Reading antibody substitutions against a Double Cache domain protein

The target is a Double Cache domain-containing protein from a Desulfobacteraceae bacterium.

Target sequence: MFVYNCNKEVMAAHINSKLVGMKLSEFIDKTGRYLSYDLCVEALKPKGGWAEYWWSKAGGTTPERKISYILKVQGQPYEVSAGIYNPSMTLKQLNDMLK

Starting antibody Fv, numbered sequentially along each chain: VH: DVQLQESGPSLVKPSQTLSLTCSVTGDSITRRHWSWIRKFPGNRLEYMGYVTFNGILYYNPSLKSRISITRDTSKNQYYLDLNSVTTEDTATYYCANVILEYWGQGTLVTVSA VL: DIVLTQSPATLSVTPGNSVSLSCRASQSISYYLHWYQQKSHESPRLLIKAYLPSISGIPSRFSGSGSGTDFTLSINSVETEDFGMYFCQQAFNANRTFGGGTKLEIK

Backbone model:
Amino acid sequence: MFVYNCNKEVMAAHINSKLVGMKLSEFIDKTGRYLSYDLCVEALKPKGGWAEYWWSKAGGTTPERKISYILKVQGQPYEVSAGIYNPSMTLKQLNDMLK
Amino acid sequence: DVQLQESGPSLVKPSQTLSLTCSVTGDSITRRHWSWIRKFPGNRLEYMGYVTFNGILYYNPSLKSRISITRDTSKNQYYLDLNSVTTEDTATYYCANVILEYWGQGTLVTVSA
Amino acid sequence: DIVLTQSPATLSVTPGNSVSLSCRASQSISYYLHWYQQKSHESPRLLIKAYLPSISGIPSRFSGSGSGTDFTLSINSVETEDFGMYFCQQAFNANRTFGGGTKLEIK
Repeated sequence: MFVYNCNKEVMAAHINSKLVGMKLSEFIDKTGRYLSYDLCVEALKPKGGWAEYWWSKAGGTTPERKISYILKVQGQPYEVSAGIYNPSMTLKQLNDMLK
Repeated sequence: DVQLQESGPSLVKPSQTLSLTCSVTGDSITRRHWSWIRKFPGNRLEYMGYVTFNGILYYNPSLKSRISITRDTSKNQYYLDLNSVTTEDTATYYCANVILEYWGQGTLVTVSA
Repeated sequence: DIVLTQSPATLSVTPGNSVSLSCRASQSISYYLHWYQQKSHESPRLLIKAYLPSISGIPSRFSGSGSGTDFTLSINSVETEDFGMYFCQQAFNANRTFGGGTKLEIK
């Protein structure tokens, strides 16, 4: 679980304290995409949304497919996200469930 | 503010290694991804590669056998080595962060016999 | 490689008029396109990020639009300081590529 401030483009909270205060443009997965920007786009949706990216598990070095849900916190300048490693569920399946 | 400055030779002979330094001030290089870009005569830009804040590398496939990007975190510097240069490597070389928000001033490197 | 085609190669405009610069990708890149300005003897300057709000210090007369393969940089009421080169750049994959540029010059 982690917290963005998408408007200020910073990691606001993370269990890895080294990431706190980093610019969101610095979160690039193995595909070269800015994964935090994808999440911030999904956070604009009224019910939030799901994004996919490639990330290493704690204690690992091999990137694996992660899917994360993000939602804007009502009345606060923050977005809260949590994700799971999952190789098979499509973003369409996940986002259709939010409709 | 983050500032970047390229340094290195302005003239390199064919077949030699082009080596450039980027000096970074205003932030630790361990907190950002850092890249090298070049601009050829005729205004063509090429993204050469980057190093992540964790030290993981990406190289443009057209260069991957010749390019090396390294860091010295104690000096807050990162480096470009481009092996076996030809006159086709004549360009202005820039260091920048990965999103290309902060750029160095650029340094012209001419490859000539 | 994802090829970005910018048009026109040169665009002549009288200050005060508005212009649109085109960037077309050889395949869909969703919304992962950035725009840069480079004036003579200067380093490029990031104008537009694919997603984010306006970049601090960039005049509001610059705006980006488009998705998929067709993208536009719009400059409302061009000022004399706006003349120079404009480049698009895709960030859809790690092999980042640039367009060939559009030169904006005084008519």

Every structure and binding outcome here comes from a model's predictions, and none has been measured.

What happens when VH changes from Y to V at position 50? The substitution is strongly disfavored by the calculation, and the starting design remains the incumbent, the best so far. VH Y50, in CDR-H2, only grazes the target's I28 and G32, yet with valine the model cannot settle on a binding arrangement. Such light contact hardly explains this, though the ring may help support neighboring loops.

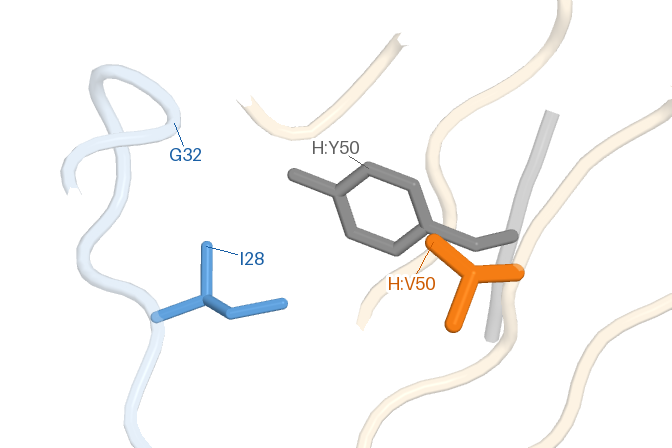
VH Y to V at position 50 near target I28 and G32, with the old side chain gray, the new one orange and target residues blue. Dashes in these pictures mark polar contacts in a single prediction; only those that persist from model to model count as bonds in the text.

How does CDR-H3 respond to V to A at position 98 and I to A at position 99 in VH? The pair is predicted to be tolerated, without displacing the incumbent. VH A98 loosens the packing on target I28, while VH A99 keeps target S25 and Y34 but loses Y37. New hydrogen bonds, from VH N97 to target E26 and VH E101 to target S25, may compensate, although VH E101 also approaches the like-charged target E9.

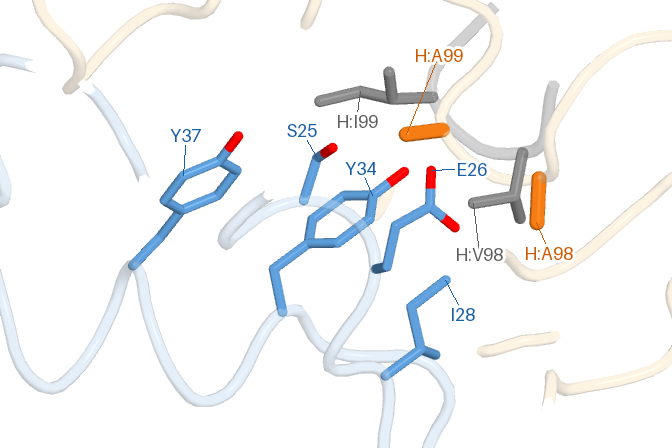
VH V to A at position 98 and I to A at position 99, with target S25, E26, I28, Y34 and Y37.

What about N to Y at position 97 of VH? This step is favored by the calculation and becomes the incumbent. Both side chains merely brush target E26, so the benefit may be indirect. VH Y50 now rests on target I28, VH F53 on F27 and VL R96 on G32, while a few other contacts lapse, including VH V98 against I28.

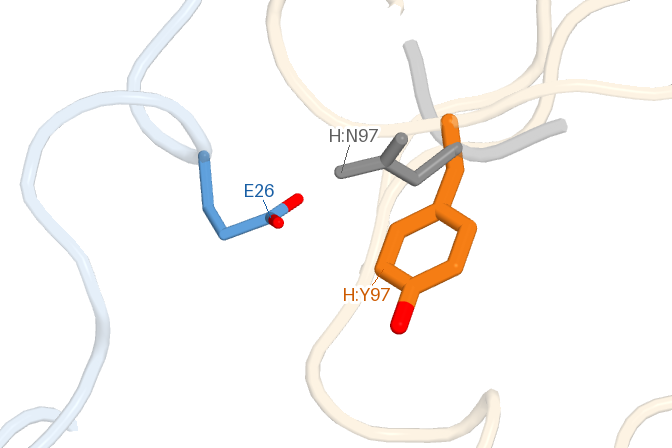
VH N to Y at position 97, beside target E26.

What follows from Y to W at position 50 and F to L at position 53 in VH, plus F to L at position 92 in VL? The combination is predicted to be severely damaging. In the incumbent, VH Y50 lies against target I28, VH F53 covers L19, M22, E26 and F27, and VL F92 meets R33. The variant has no reliable placement. Altered ring packing is a plausible cause, but no single substitution can be blamed.

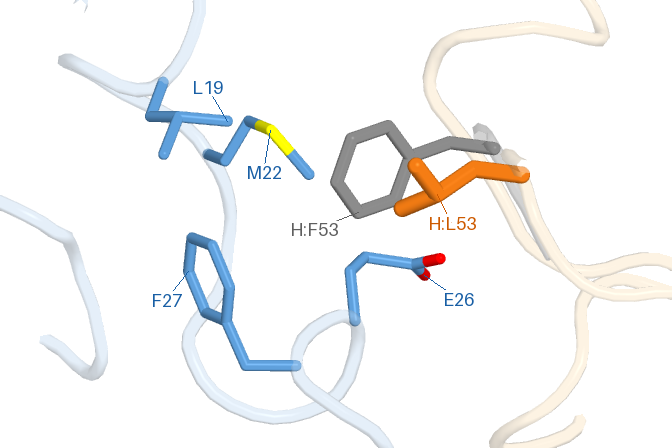
VH F to L at position 53, with target L19, M22, E26 and F27.

How does R to H at position 32 of VH fare? The calculation disfavors it. Histidine still lies against target E26, but offers a hydrogen bond where this CDR-H1 arginine made a salt bridge. VL F92 also lets go of target R33. Histidine is mostly uncharged, which probably suits the acidic partner less well in this setting.

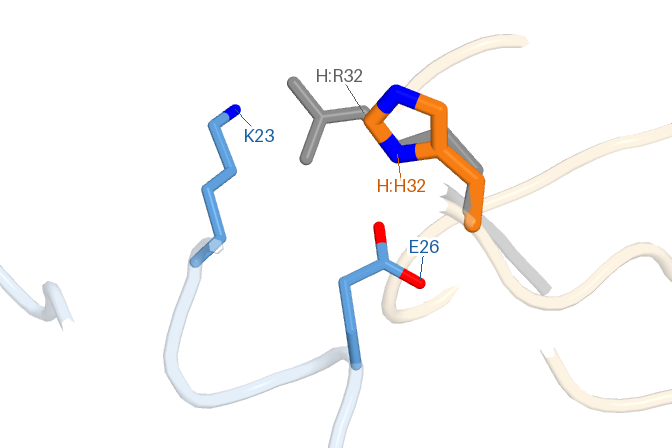
VH R to H at position 32, with target K23 and E26.

What comes of pairing Y to R at position 102 of VH with Y to H at position 32 of VL? The step is predicted to be damaging. VL H32 preserves the tyrosine's packing on target R33 and D38 and its hydrogen bond to D38, while VH position 102 gives up only a glancing contact with target K23. These local changes explain little, but elsewhere VH R31 loses its bond to the backbone of target V20, and VH Y50 leaves I28.

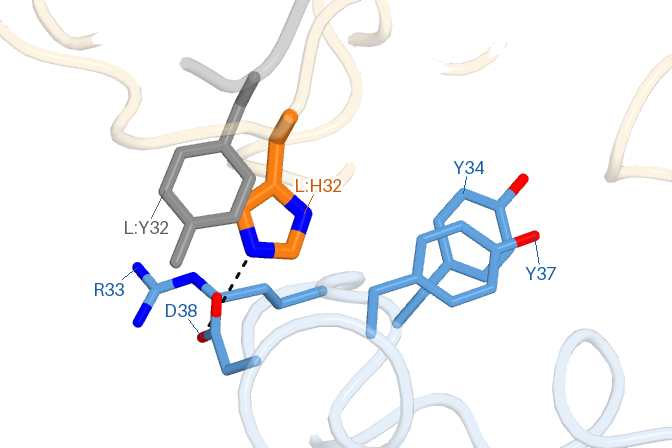
VL Y to H at position 32, with target R33, Y34, Y37 and D38.

And I to L at position 99 with L to N at position 100, both in VH? This pair is predicted to be advantageous and is carried forward. VH L99 sits against target S25, Y34 and Y37, as isoleucine did, and position 100 makes no lasting target contact in either form. VH H33 gains a hydrogen bond to the backbone of target S25, suggesting a subtle reseating that either substitution could cause.

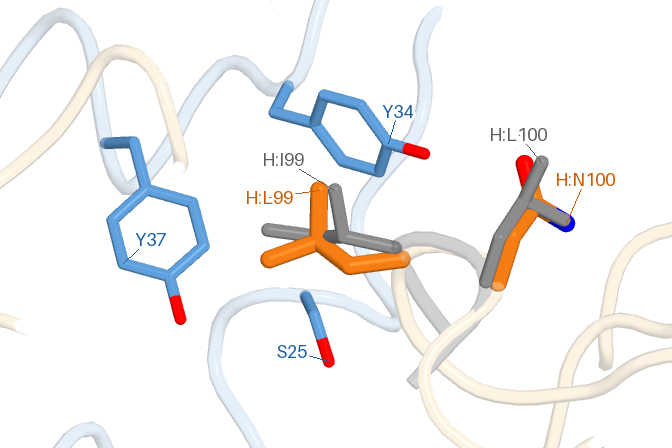
VH I to L at position 99 and L to N at position 100, with target S25, Y34 and Y37.

How does VH take Y to R at position 50, I to M at position 56 and Y to K at position 102? The calculation strongly disfavors the set and finds no dependable complex. VH I56 and Y102 had only skimmed the target, whereas VH Y50 leaned on its I28. A charged arginine seems a poor partner for that hydrophobic residue, though this step does not isolate it.

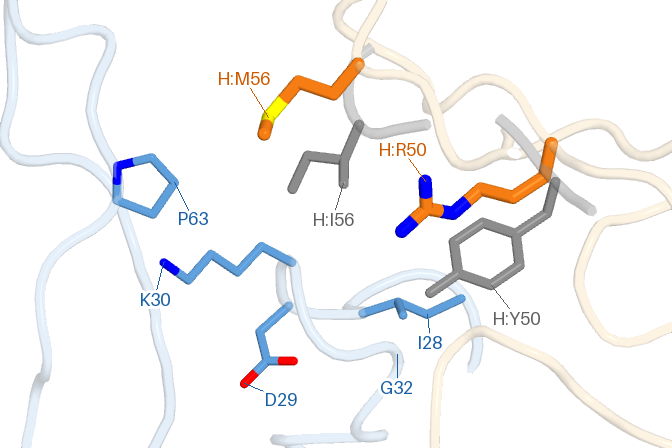
VH Y to R at position 50 and I to M at position 56, with target I28, D29, K30, G32 and P63.

What if L to Y at position 99 of VH accompanies Y to E at position 31 and P to Q at position 53 of VL? Heavy damage is predicted, with no trustworthy binding arrangement. Before, VH L99 nestled against target S25, Y34 and Y37, VL Y31 bonded to D38 and touched V41, and VL P53 lay on E9. Glutamate could repel target D38, and tyrosine could crowd the leucine's site, but both explanations are inferences.

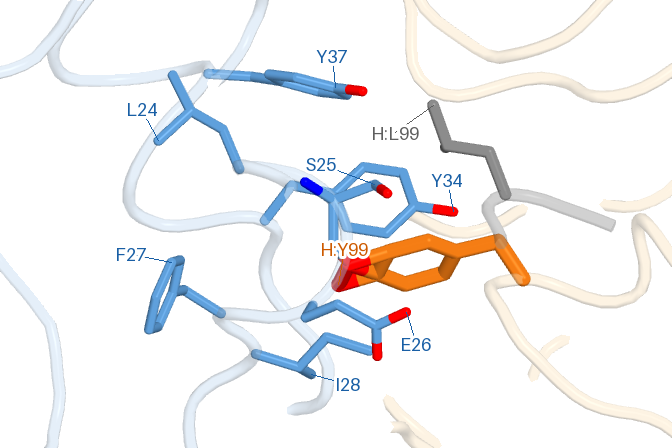
VH L to Y at position 99, with target L24, S25, E26, F27, I28, Y34 and Y37.

What does I to N at position 56 of VH do? It is strongly disfavored by the calculation. The isoleucine's faint contact with target I28 disappears. VH Y97 engages target E26, but VL K49, Y51 and P53 lose packing on target Y37, Y34 and E9, respectively. The local change hardly accounts for the penalty, which may reflect how this particular design shifts as a whole.

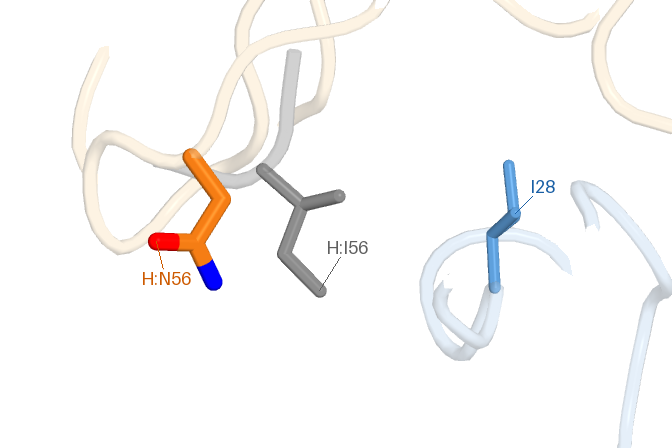
VH I to N at position 56, near target I28.

Where do N to D at position 54 of VH and Y to R at position 32 of VL lead? Together they are predicted to be damaging. VH D54 drops a marginal contact with target W55. VL R32 forms a salt bridge with target D38, but replaces the tyrosine's packing and puts positive charge beside target R33. VH R32 also loses its salt bridge to target E26. A new charge pair may gain little when a like charge sits next door.

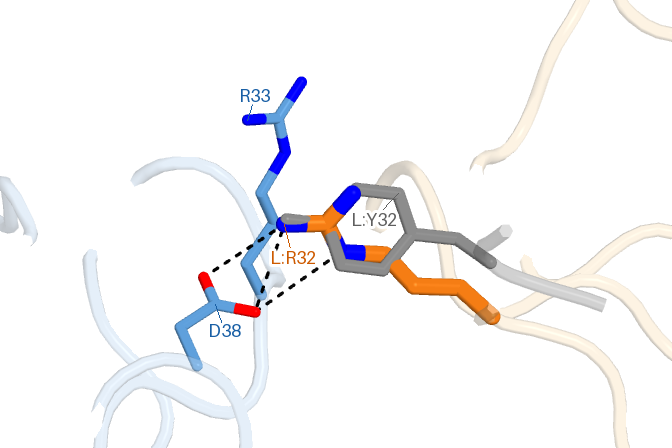
VL Y to R at position 32, with target R33 and D38.

What is the effect of H to Y at position 33 of VH with P to Y at position 53 of VL? The calculation disfavors this heavily and cannot place the antibody with confidence. VH H33 had hydrogen-bonded to target S25 and E26 and rested on I28, while VL P53 touched target E9. A larger ring may not fit at one or both sites.

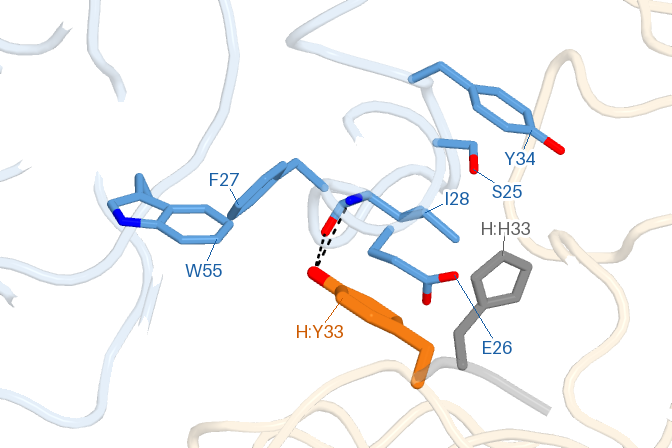
VH H to Y at position 33, with target S25, E26, F27, I28, Y34 and W55.

How do L to T at position 99 of VH and Y to K at position 51 of VL compare with the incumbent? They are predicted to be damaging. VH T99 keeps target S25 and Y34 but not Y37. VL K51 just reaches target V41, where the CDR-L2 tyrosine had covered Y34, Y37 and V41. Since alanine at VH position 99 was tolerated earlier, suspicion leans toward the lost ring.

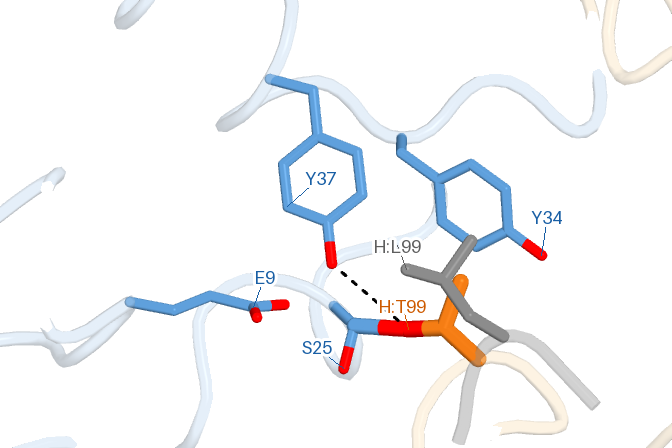
VH L to T at position 99, with target E9, S25, Y34 and Y37.

What about R to P at position 32 of VH, with A to V at position 91 and N to I at position 93 of VL? The step is strongly disfavored by the calculation. VL V91 adds packing on target Y34, and VL I93 remains peripheral to T31. VH P32, however, forfeits the salt bridge to target E26, and neighboring VH H33 loses hydrogen bonds to S25 and E26. Proline may distort CDR-H1 as well as removing its charge at this site.

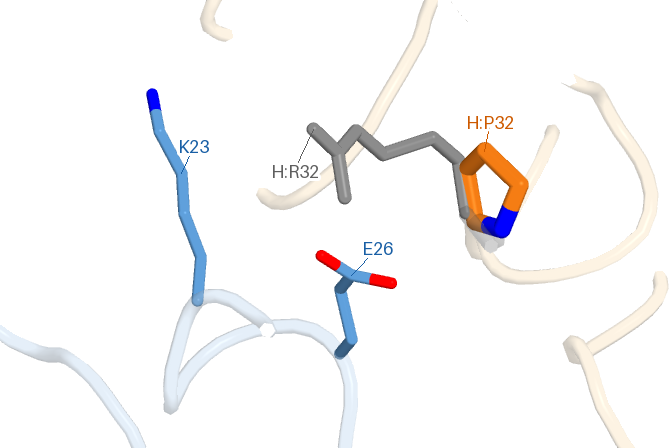
VH R to P at position 32, with target K23 and E26.

How does CDR-L3 respond to R to V at position 96 of VL? This is predicted to be very damaging, leaving no credible bound arrangement. The arginine had donated a hydrogen bond to the backbone of target G32 and lain against G32 and Y34. Valine has neither the reach nor a side-chain donor, which likely explains the loss.

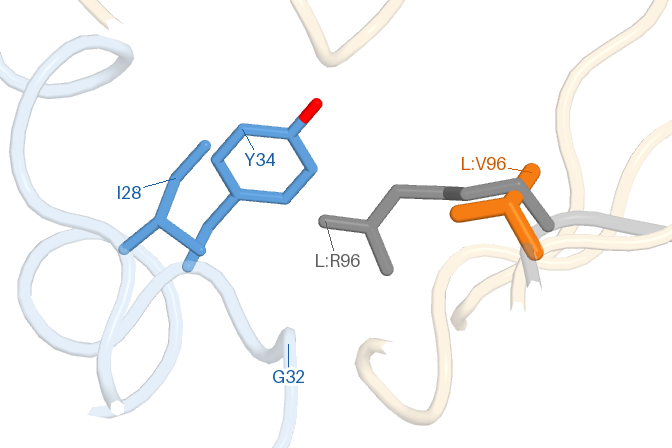
VL R to V at position 96, laid onto the earlier design's pose, with target I28, G32 and Y34.

What results from H to S at position 33 and Y to N at position 97 in VH, with F to Y at position 92 in VL? The calculation favors the set, making it the incumbent. VH S33 gives up target S25 and I28 but bonds to both the backbone and side chain of E26. VH V98 now packs against target I28 and Y34 and forms a backbone hydrogen bond to Y34. VL Y92 adds a hydrogen bond to target R33, presumably through its hydroxyl, while the restored VH N97 only brushes E26. The credit cannot be divided among these substitutions.

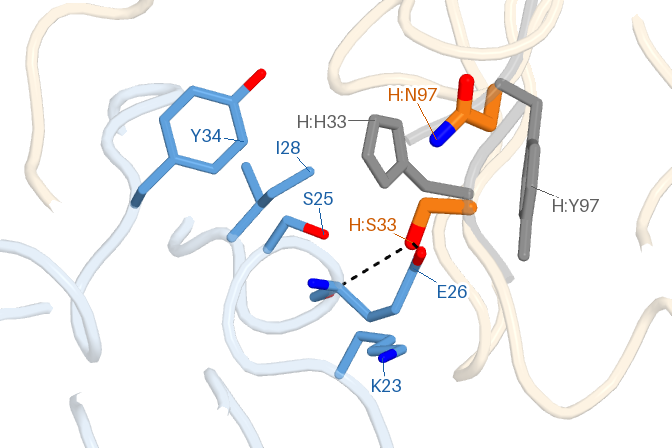
VH H to S at position 33 and Y to N at position 97, with target K23, S25, E26, I28 and Y34.

What happens if R to H at position 32 and I to N at position 56 of VH are now combined? They are predicted to be tolerated, and the incumbent stays. Histidine again trades the salt bridge to target E26 for a hydrogen bond, VH position 56 stays clear of the target, and VH V98 loses packing on Y34. Each substitution was disfavored earlier, so its cost apparently depends on the surrounding sequence.

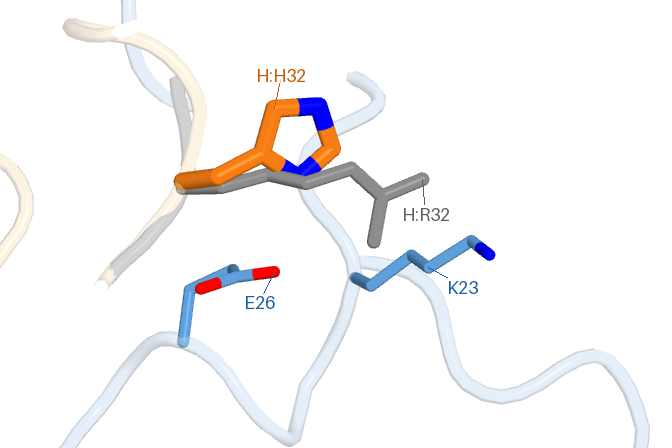
VH R to H at position 32, with target K23 and E26.

The best design overall carries H to S at position 33, I to L at position 99 and L to N at position 100 in VH, and F to Y at position 92 in VL. The calculation strongly favors it over the start and models its interface confidently.

Final sequence: VH: DVQLQESGPSLVKPSQTLSLTCSVTGDSITRRSWSWIRKFPGNRLEYMGYVTFNGILYYNPSLKSRISITRDTSKNQYYLDLNSVTTEDTATYYCANVLNEYWGQGTLVTVSA VL: DIVLTQSPATLSVTPGNSVSLSCRASQSISYYLHWYQQKSHESPRLLIKAYLPSISGIPSRFSGSGSGTDFTLSINSVETEDFGMYFCQQAYNANRTFGGGTKLEIK

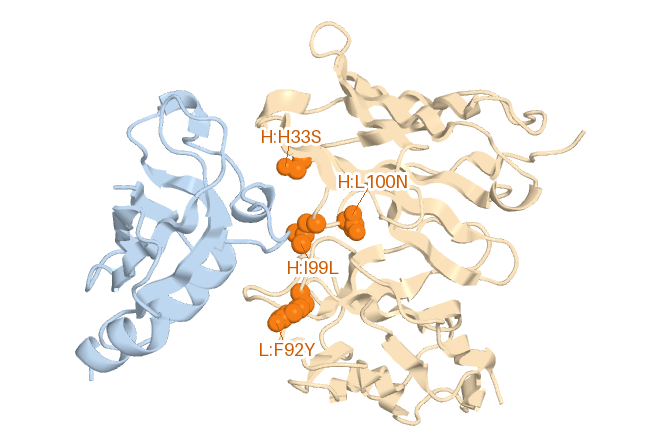
The whole final complex, with the target pale blue, the binder pale orange and side chains that differ from the start as orange spheres.

What does this target want from a binder? The predictions favor polar partners around its E26, supplied by VH R32 and a small VH S33, with VH R31 bonding to the backbone of target K18 and V20. They favor rings at VH Y50 against target I28 and at VH F53 over the L19, M22 and F27 patch, with modest aliphatic side chains at VH positions 98 and 99 beside target Y34. In VL, the favored design places tyrosines at positions 32, 51 and 92, combining packing and hydrogen bonds across target R33, Y34, Y37, D38 and V41. A long donor, VL R96, reaches the backbone of target G32, and VL K49 pairs with target E9.

The predictions argue against replacing VH Y50 or shortening VL R96. Less certainly, because these came in combinations, they disfavor proline at VH position 32, tyrosine at VH positions 33 and 99, and charged replacements for the VL tyrosines at positions 31, 32 and 51. Even a residue at the edge of the interface, such as VH I56, can matter in one design and seem dispensable in another.